# Mutating a minibinder against a Streptomyces ANTAR domain-containing protein

The target is an ANTAR domain-containing protein from Streptomyces.

Target sequence: MLSKNRGDGAGKEFSHALGSHASVERATGVLHAVHGMSPAAGFEVLREVAQHTGLTLHSVAESVMAWALGGPLPEMVDQELNAAVRRRMPGDGTQQPG

Starting binder sequence: SEEEEEVRELFRRALEIKRRTAEELARNPAISAEEGLDRFLRKLEELRRRNPRISERMVNFIFGVGVVYIFLPRRNQ

In silico complex, binder last:
């Protein structure tokens, strides 16, 4: 299972068990279950986190999935995720005319 | 409408798969969380194979929802 130097290190041992390429849709499901976000809003949260952390969208989604399975969420991702969710869920404040 | 009925039926089938997977895990405590998720995913993929109207996106979204409901908040809900 060692890498073959195809120039990206993609053949990694982690993406194997959960499927390969669907992480973004799976992570939006996690956000829906945890925060009640629509699929579109969840996608925008993931995209914003990727933008702010410099990670790819895929990498952010994989981090969310690993966290949902009991692993740690990297601190940068955790902070940016919470901020992005907060921006889209106004809590009990009515800062906008509704 | 006919489309609304189909979507609702597919959703019911996916919920049944989630329920069955949760029952298997409860019945067999030796099954690891990782294996339980793999069984859940395989059942969803089989449903998609039998029902060409179910998209891969829908399956993956439902998988993410199921991960949370099966593993993350079960103890305190």
């Amino acid at each position: 299972m060692l890498s073959k130097n195809r120039g990206d290190g993609a053949g990694k041992e982690f993406s194997h068990a959960l499927g390969s390429h669907a992480s973004v849709e799976r992570a939006t499901g996690v956000l829906h279950a945890v925060h009640g976000m629509s699929p579109a809003a969840g996608f925008e949260v993931l995209r914003e986190v990727a933008q702010h952390t410099g990670l790819t969208l895929h990498s952010v989604a994989e981090s969310v999935m690993a966290w949902a399975l009991g692993g740690p969420l990297p601190e940068m991702v955790d902070q940016e995720l919470n901020a992005a969710v907060r921006r889209r869920m106004p809590g009990d404040g009515t800062q906008q005319p509704g | 409408s006919e489309e609304e009925e189909e979507v609702r039926e597919l959703f019911r089938r996916a919920l049944e798969i989630k329920r069955r997977t949760a029952e298997e895990l409860a019945r067999n405590p030796a099954i690891s969380a990782e294996e339980g998720l793999d069984r859940f995913l395989r059942k969803l993929e089989e449903l998609r194979r039998r029902n060409p109207r179910i998209s891969e996106r829908m399956v993956n979204f439902i998988f993410g929802v199921g991960v949370v409901y099966i593993f993350l908040p079960r103890r305190n809900q």

All structures and effects on binding described here are computed predictions, not measurements.

## Trial 1: Ala30Ser and Tyr69Val

The binder's Ala30 sits in a loop with no stable target contact, while Tyr69, in helix 3, rests against target Ala33. Variant Ala30Ser/Tyr69Val is predicted to be roughly affinity-preserving, so the starting design remains the reference, the best design so far. Neither new residue holds a contact, which suggests that the tyrosine's contribution is modest.

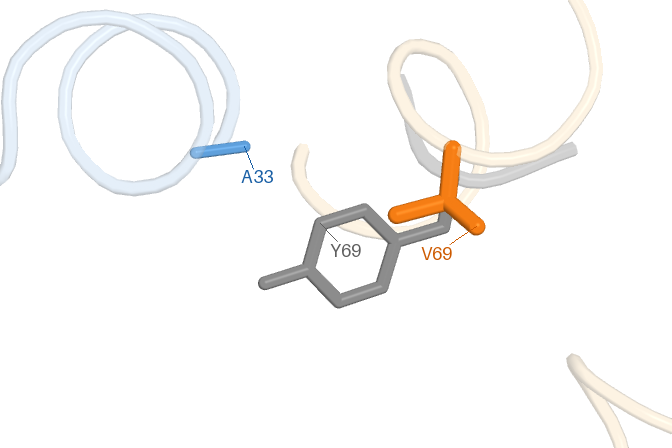
Tyr69Val near target Ala33, with the old side chain in gray, the new one in orange and the target in blue. Dashes in these pictures mark polar contacts in a single prediction; the text counts only contacts that most of the models share.

## Trial 2: Lys18Ala and Lys43Arg

Binder Lys18 in helix 1 and Lys43 in helix 2 both lack steady contact with the target. Predicted affinity after Lys18Ala/Lys43Arg: improved, and this variant becomes the reference. The new residues do not engage the target either, so contacts cannot explain the gain. Alanine favors helices and might steady the fold, but neither mutation can be credited individually.

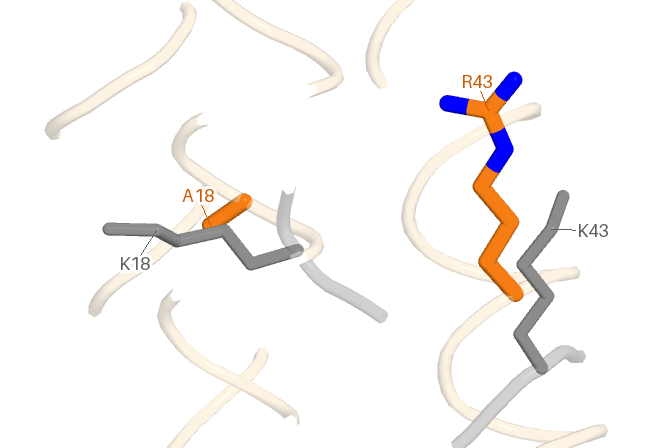
Lys18Ala and Lys43Arg, with no target residue close enough to draw.

## Trial 3: Ala33Thr

The binder's own Ala33, in helix 2, makes no lasting contact. All told, the Ala33Thr variant is predicted to bind more strongly, and it is carried forward as the reference. Thr33 just brushes target Leu69. Its branched side chain may cover a little more of that leucine, although so faint a contact is only a tentative explanation.

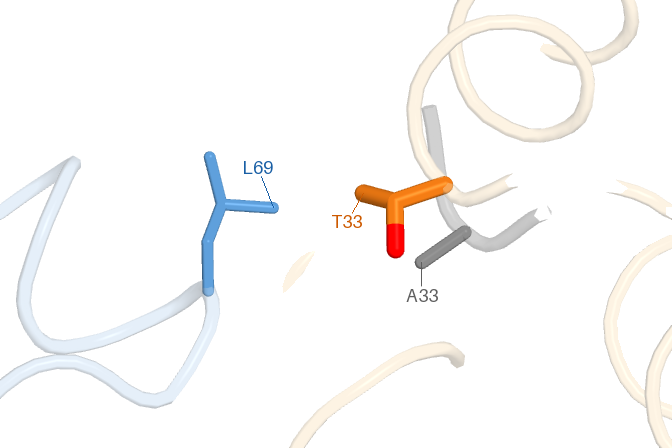
Ala33Thr near target Leu69, with the old binder laid onto the new pose.

## Trial 4: Val65Ile and Val67Tyr

In binder helix 3, Val65 lies against target Gly29, and Val67 meets target Met65, Ala68 and Leu69. Variant Val65Ile/Val67Tyr is predicted to be strongly affinity-lowering and is dropped. Ile65 additionally reaches target His32 and Ala33, but Tyr67 loses target Ala68, and binder Leu37 comes away from target Leu69. Extra bulk at either position may keep the helix from seating closely.

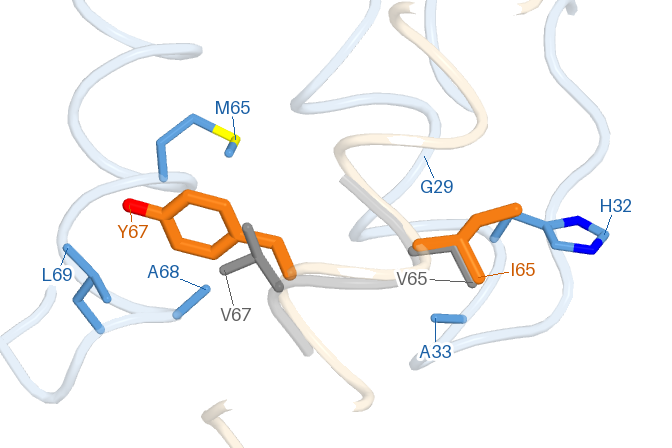
Val65Ile and Val67Tyr with target Gly29, His32, Ala33, Met65, Ala68 and Leu69.

## Trial 5: Phe61Thr

Binder Phe61, in helix 3, spreads its ring across target Thr28, Gly29, His32 and Pro39. Predicted affinity after Phe61Thr: reduced, so the reference keeps phenylalanine. Thr61 only grazes target Glu25, Arg26, Thr28 and Gly29. Glycine has no side chain and leaves a hollow on a helix surface, which the short threonine probably cannot cover as a ring does.

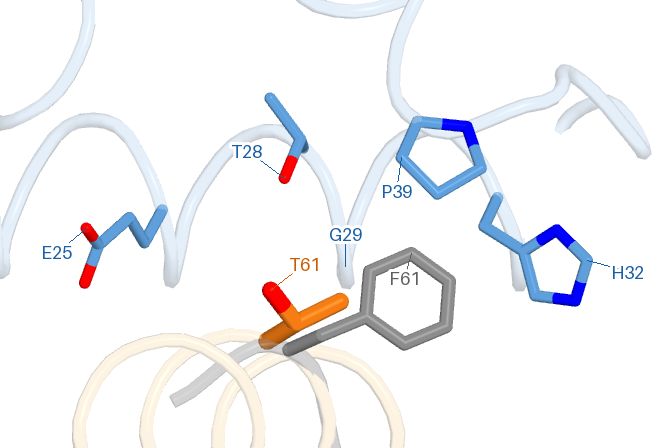
Phe61Thr with target Glu25, Thr28, Gly29, His32 and Pro39.

## Trial 6: Glu56Arg

In the reference, binder Glu56 of helix 3 leans on target Leu18. All told, the Glu56Arg variant is expected to bind about as well, and it is not adopted. Arg56 gives up the leucine and makes only glancing contact with target Glu25. Tolerance of a charge reversal suggests a peripheral position, where merely approaching an opposite charge adds little.

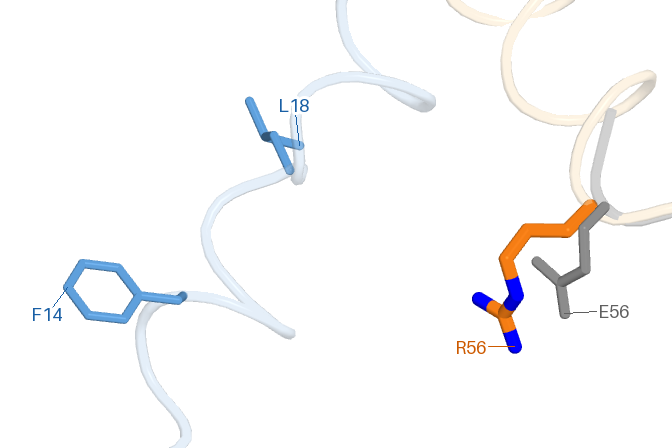
Glu56Arg with target Phe14 and Leu18.

## Trial 7: Phe61Met

Methionine replaces binder Phe61, the ring over target Thr28, Gly29, His32 and Pro39. Variant Phe61Met is modelled as affinity-lowering, and the reference stands. Met61 retains only Pro39, suggesting that a flexible hydrophobic chain is a poor substitute for a flat ring.

Elsewhere, binder Arg57 loses its salt bridge to target Glu25, and binder Asp38 approaches the like-charged target Glu13. Binder Arg75 gains a hydrogen bond to the backbone of target Gly71, apparently too little to compensate.

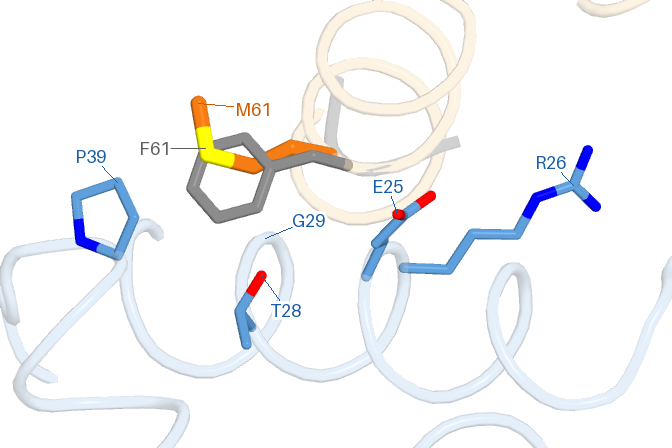
Phe61Met with target Glu25, Arg26, Thr28, Gly29 and Pro39, with the old binder laid onto the new pose.

## Trial 8: Glu56Gly and Val65Glu

Binder Glu56 touches target Leu18, and binder Val65 sits against target Gly29. Predicted affinity after Glu56Gly/Val65Glu: greatly reduced, and the pair is discarded. The binder shifts on the target, neither new residue keeps a steady contact, and binder Val67 loses target Met65. Burying a glutamate against Gly29 would be costly without a charged partner, while glycine could loosen helix 3, so either mutation may be responsible.

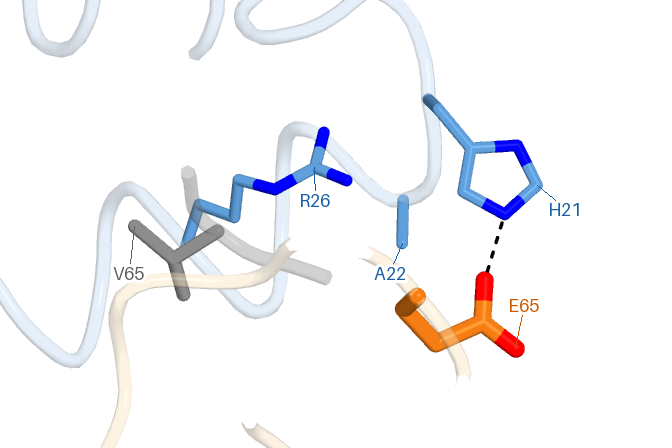
Val65Glu with target His21, Ala22 and Arg26, with the old binder laid onto the new pose.

## Trial 9: Phe71Tyr

Binder Phe71, late in helix 3, contacts target Leu69 in the reference. All told, the Phe71Tyr variant is predicted to bind much as before, and the reference is unchanged. Tyr71 keeps the leucine contact. The ring presumably does the same job, while the added hydroxyl finds no partner on the target.

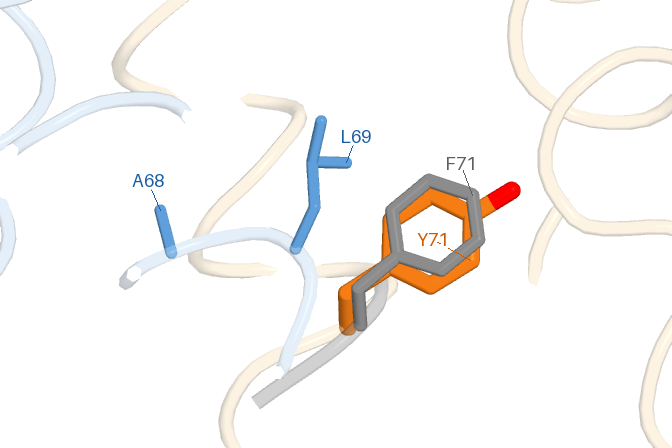
Phe71Tyr with target Ala68 and Leu69, with the old binder laid onto the new pose.

## Trial 10: Gly64Tyr

Binder Gly64, in helix 3, lightly contacts target Arg26, Gly29 and Val30. Variant Gly64Tyr is predicted to be severely affinity-lowering and is set aside. It has no reliable modelled binding position, so its contacts cannot be interpreted. Glycine probably lets the binder and target helices approach very closely, leaving no room for a tyrosine. A residue with faint contacts can matter for the space it leaves.

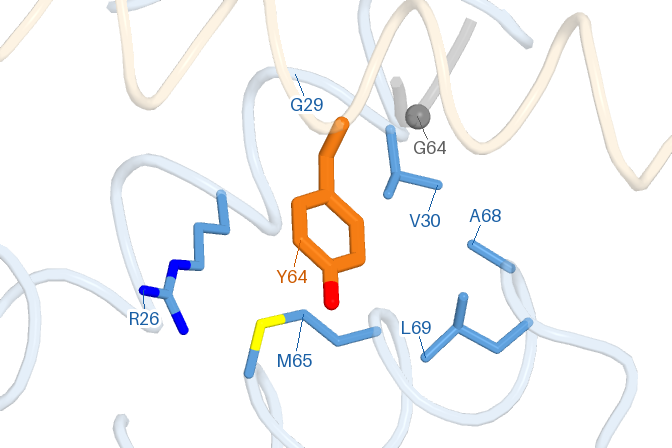
Gly64Tyr with target Arg26, Gly29, Val30, Met65, Ala68 and Leu69.

## Trial 11: Val59Tyr

Binder Val59 belongs to helix 3 but has no consistent target contact. Predicted affinity after Val59Tyr: greatly improved, making this the new reference, with Lys18Ala, Ala33Thr and Lys43Arg retained.

Tyr59 makes no steady contact either. Binder Leu37 even loses target Leu69, binder Val67 loses target Met65, and the salt bridge from binder Arg57 to target Glu25 disappears. The contacts do not explain the gain. One possibility is that tyrosine, which suits a helix better than the beta-branched valine, supports the shape of helix 3.

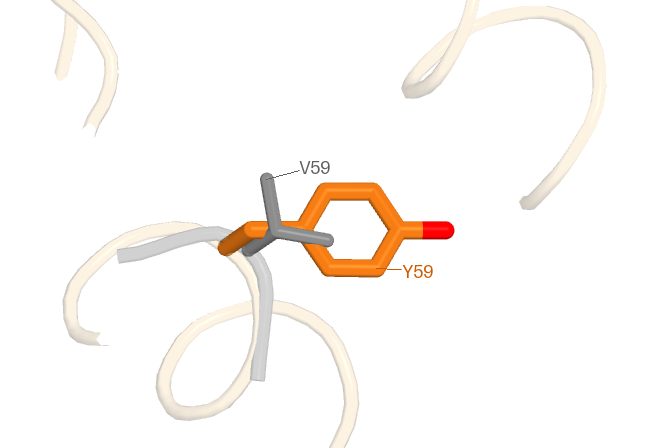
Val59Tyr, with no target residue close enough to draw.

## Trial 12: Arg57Ile

Binder Arg57, in helix 3, now lies against target Glu25 without a salt bridge. All told, the Arg57Ile variant is expected to bind no differently to speak of, so arginine stays. Ile57 touches the same glutamate. In this reference, the position seems to offer nonpolar contact, with little need for a positive charge.

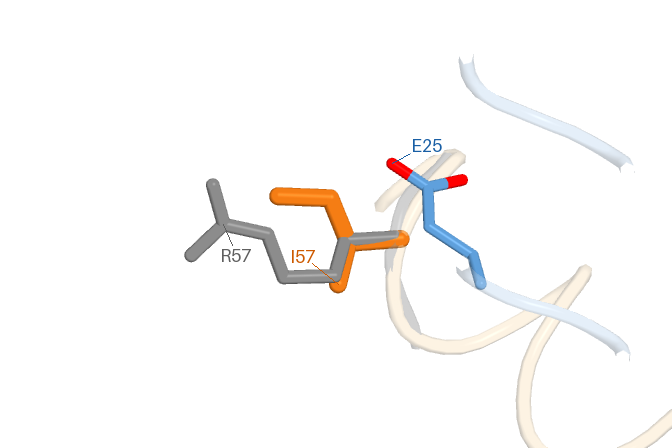
Arg57Ile beside target Glu25.

## Trial 13: Phe61Leu

Binder Phe61 still covers target Thr28, Gly29, His32 and Pro39. Variant Phe61Leu is computed to be strongly affinity-lowering and is not kept. Leu61 holds only Pro39, and a new contact between binder Val65 and target Ala33 does not offset the loss. As with methionine, hydrophobicity alone seems insufficient: the patch appears to need a broad, flat side chain.

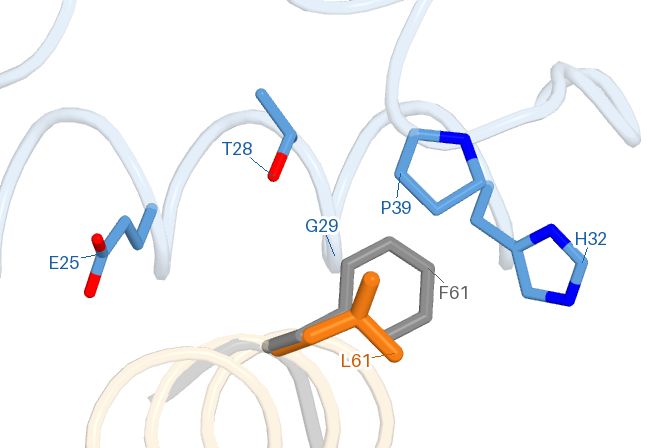
Phe61Leu with target Glu25, Thr28, Gly29, His32 and Pro39.

## Trial 14: Asp38Ser and Phe71Leu

Binder Asp38, in helix 2, has no stable target contact, while binder Phe71 rests on target Leu69. Predicted affinity after Asp38Ser/Phe71Leu: essentially unchanged, and the reference stays. Ser38 remains unengaged, and Leu71 preserves the leucine contact. Together with Phe71Tyr, this suggests that position 71 accepts various sizeable hydrophobic groups, with or without a ring.

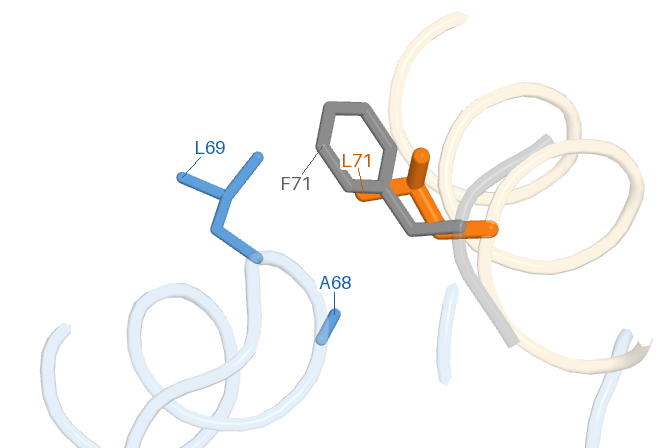
Phe71Leu with target Ala68 and Leu69.

## Trial 15: Phe61Met and Phe63Tyr

Binder Phe61 spans target Thr28, Gly29, His32 and Pro39, and its helix 3 neighbor Phe63 lies against target Arg26. All told, the Phe61Met/Phe63Tyr variant is predicted to bind more weakly, and it is dropped.

Met61 keeps His32 and Pro39 but leaves Thr28 and Gly29. Tyr63 retains Arg26 and adds target Met65, while binder Val65 gains target Ala33. Methionine is the likelier cause, since it lowers predicted affinity on its own in trial 7, albeit against an earlier reference.

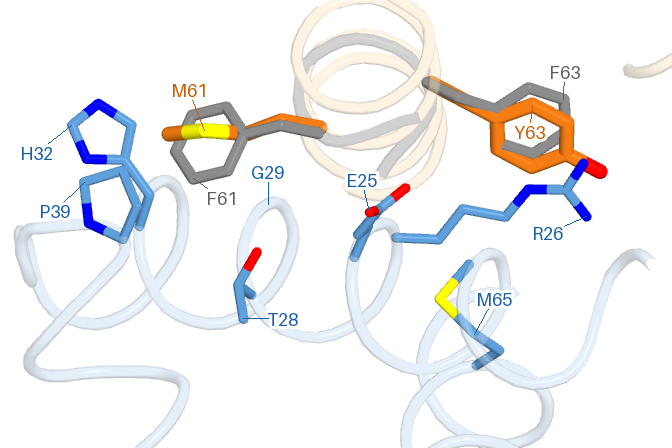
Phe61Met and Phe63Tyr with target Glu25, Arg26, Thr28, Gly29, His32, Pro39 and Met65.

## Trial 16: Phe63Ser

Serine replaces binder Phe63, whose ring contacts target Arg26. Variant Phe63Ser is modelled as affinity-lowering, so phenylalanine remains. Ser63 touches Arg26 and hydrogen-bonds to it, but binder Asn60 loses both its packing and its hydrogen bond with that arginine. Binder Thr33 settles against target Leu69, and binder Val67 regains target Met65. The likely cost is that serine merely swaps one hydrogen bond for another while giving up the ring's broad surface.

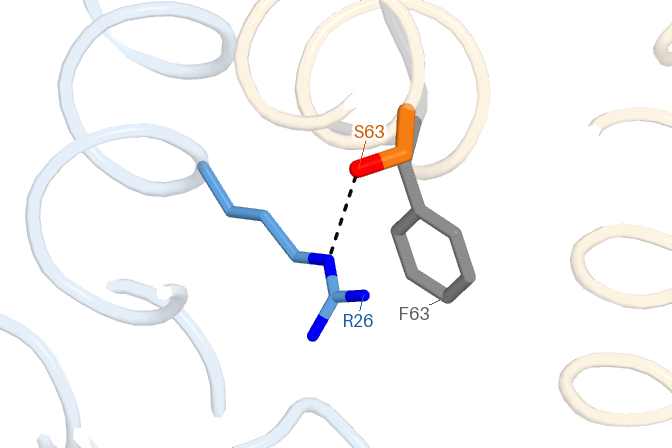
Phe63Ser beside target Arg26.

## Trial 17: Phe61Tyr and Val65Gln

Binder Phe61 and Val65, a helical turn apart, both contact target Gly29, with Phe61 also covering target Thr28, His32 and Pro39. Predicted affinity after Phe61Tyr/Val65Gln: sharply reduced, and the reference holds.

Tyr61 preserves the ring's contacts and adds a hydrogen bond to His32. Gln65 touches Gly29 and His32, and binder Leu37 regains target Leu69. The added contacts do not explain the loss, though enclosing glutamine's polar amide in a tight space could be costly.

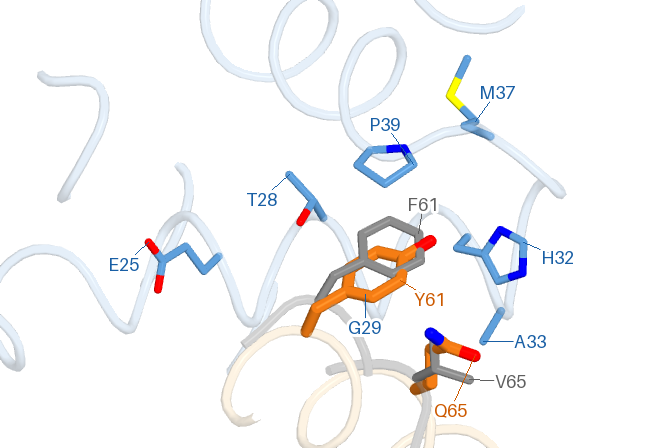
Phe61Tyr and Val65Gln with target Glu25, Thr28, Gly29, His32, Ala33, Met37 and Pro39.

## Trial 18: Phe61Tyr and Phe63Tyr

Both binder rings gain a hydroxyl: Phe61 over target Thr28, Gly29, His32 and Pro39, and Phe63 beside target Arg26. All told, the Phe61Tyr/Phe63Tyr variant is predicted to bind about equally well, and it is not adopted.

Tyr61 keeps its packing and hydrogen-bonds to His32, while Tyr63 keeps Arg26 and adds target Met65. Preserving the rings seems to be what counts. Tolerance of Tyr61 here also points to Gln65 as the likelier problem in trial 17.

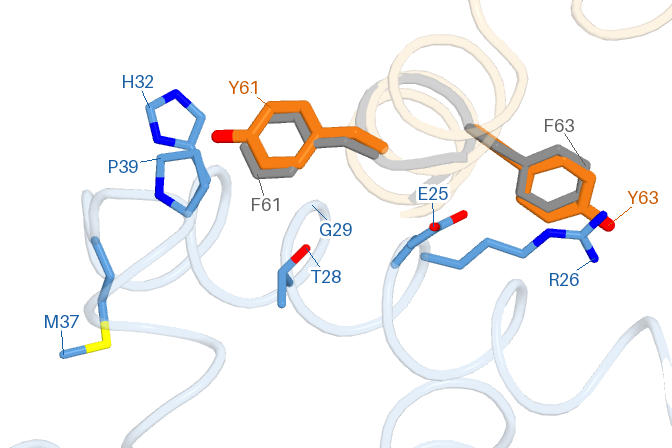
Phe61Tyr and Phe63Tyr with target Glu25, Arg26, Thr28, Gly29, His32, Met37 and Pro39.

## The final design

The best design overall comes from trial 11 and carries Lys18Ala, Ala33Thr, Lys43Arg and Val59Tyr. It is predicted to bind far better than the starting design, with a confidently modelled interface.

Final binder sequence: SEEEEEVRELFRRALEIARRTAEELARNPAISTEEGLDRFLRRLEELRRRNPRISERMYNFIFGVGVVYIFLPRRNQ

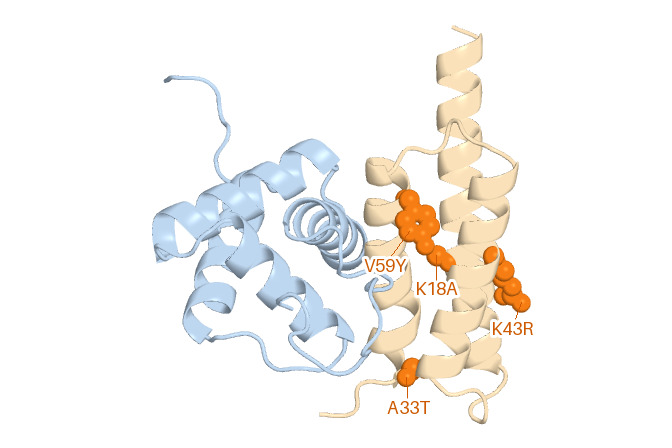
The final complex, with the target in pale blue, the binder in pale orange and the side chains that differ from the start as orange spheres.

## What this target wants from a binder

The predictions favor a closely seated helix 3 with an aromatic ring at binder position 61, over target Thr28, Gly29, His32 and Pro39. Threonine, methionine and leucine all fall short there. They also favor a ring at binder position 63 against target Arg26, where a hydrogen-bonding serine is a poorer choice.

Near target Gly29, they favor keeping binder Gly64 and Val65. Avoid bulk at 64, and be wary of larger or polar residues at 65, although that position is only tested in pairs. The same caveat applies to keeping binder Val67 against target Ala68 and Leu69.

Other contacts in the final model go untested. Binder Asn60 hydrogen-bonds to target Glu25 and Arg26, and binder Val68 meets target Val30, Ala33 and Val34. Binder Leu72 and Arg75 lie against target Trp67, with Arg75 also bonding to its backbone.

Binder positions 56, 57, 69 and 71 appear more forgiving, with 71 suited by sizeable hydrophobic groups. Finally, the predictions favor Tyr59, Thr33 and the Ala18/Arg43 pair in the binder, none of which makes a firm target contact in the final model. They therefore favor preserving the central packing while exploring the residues around and behind it.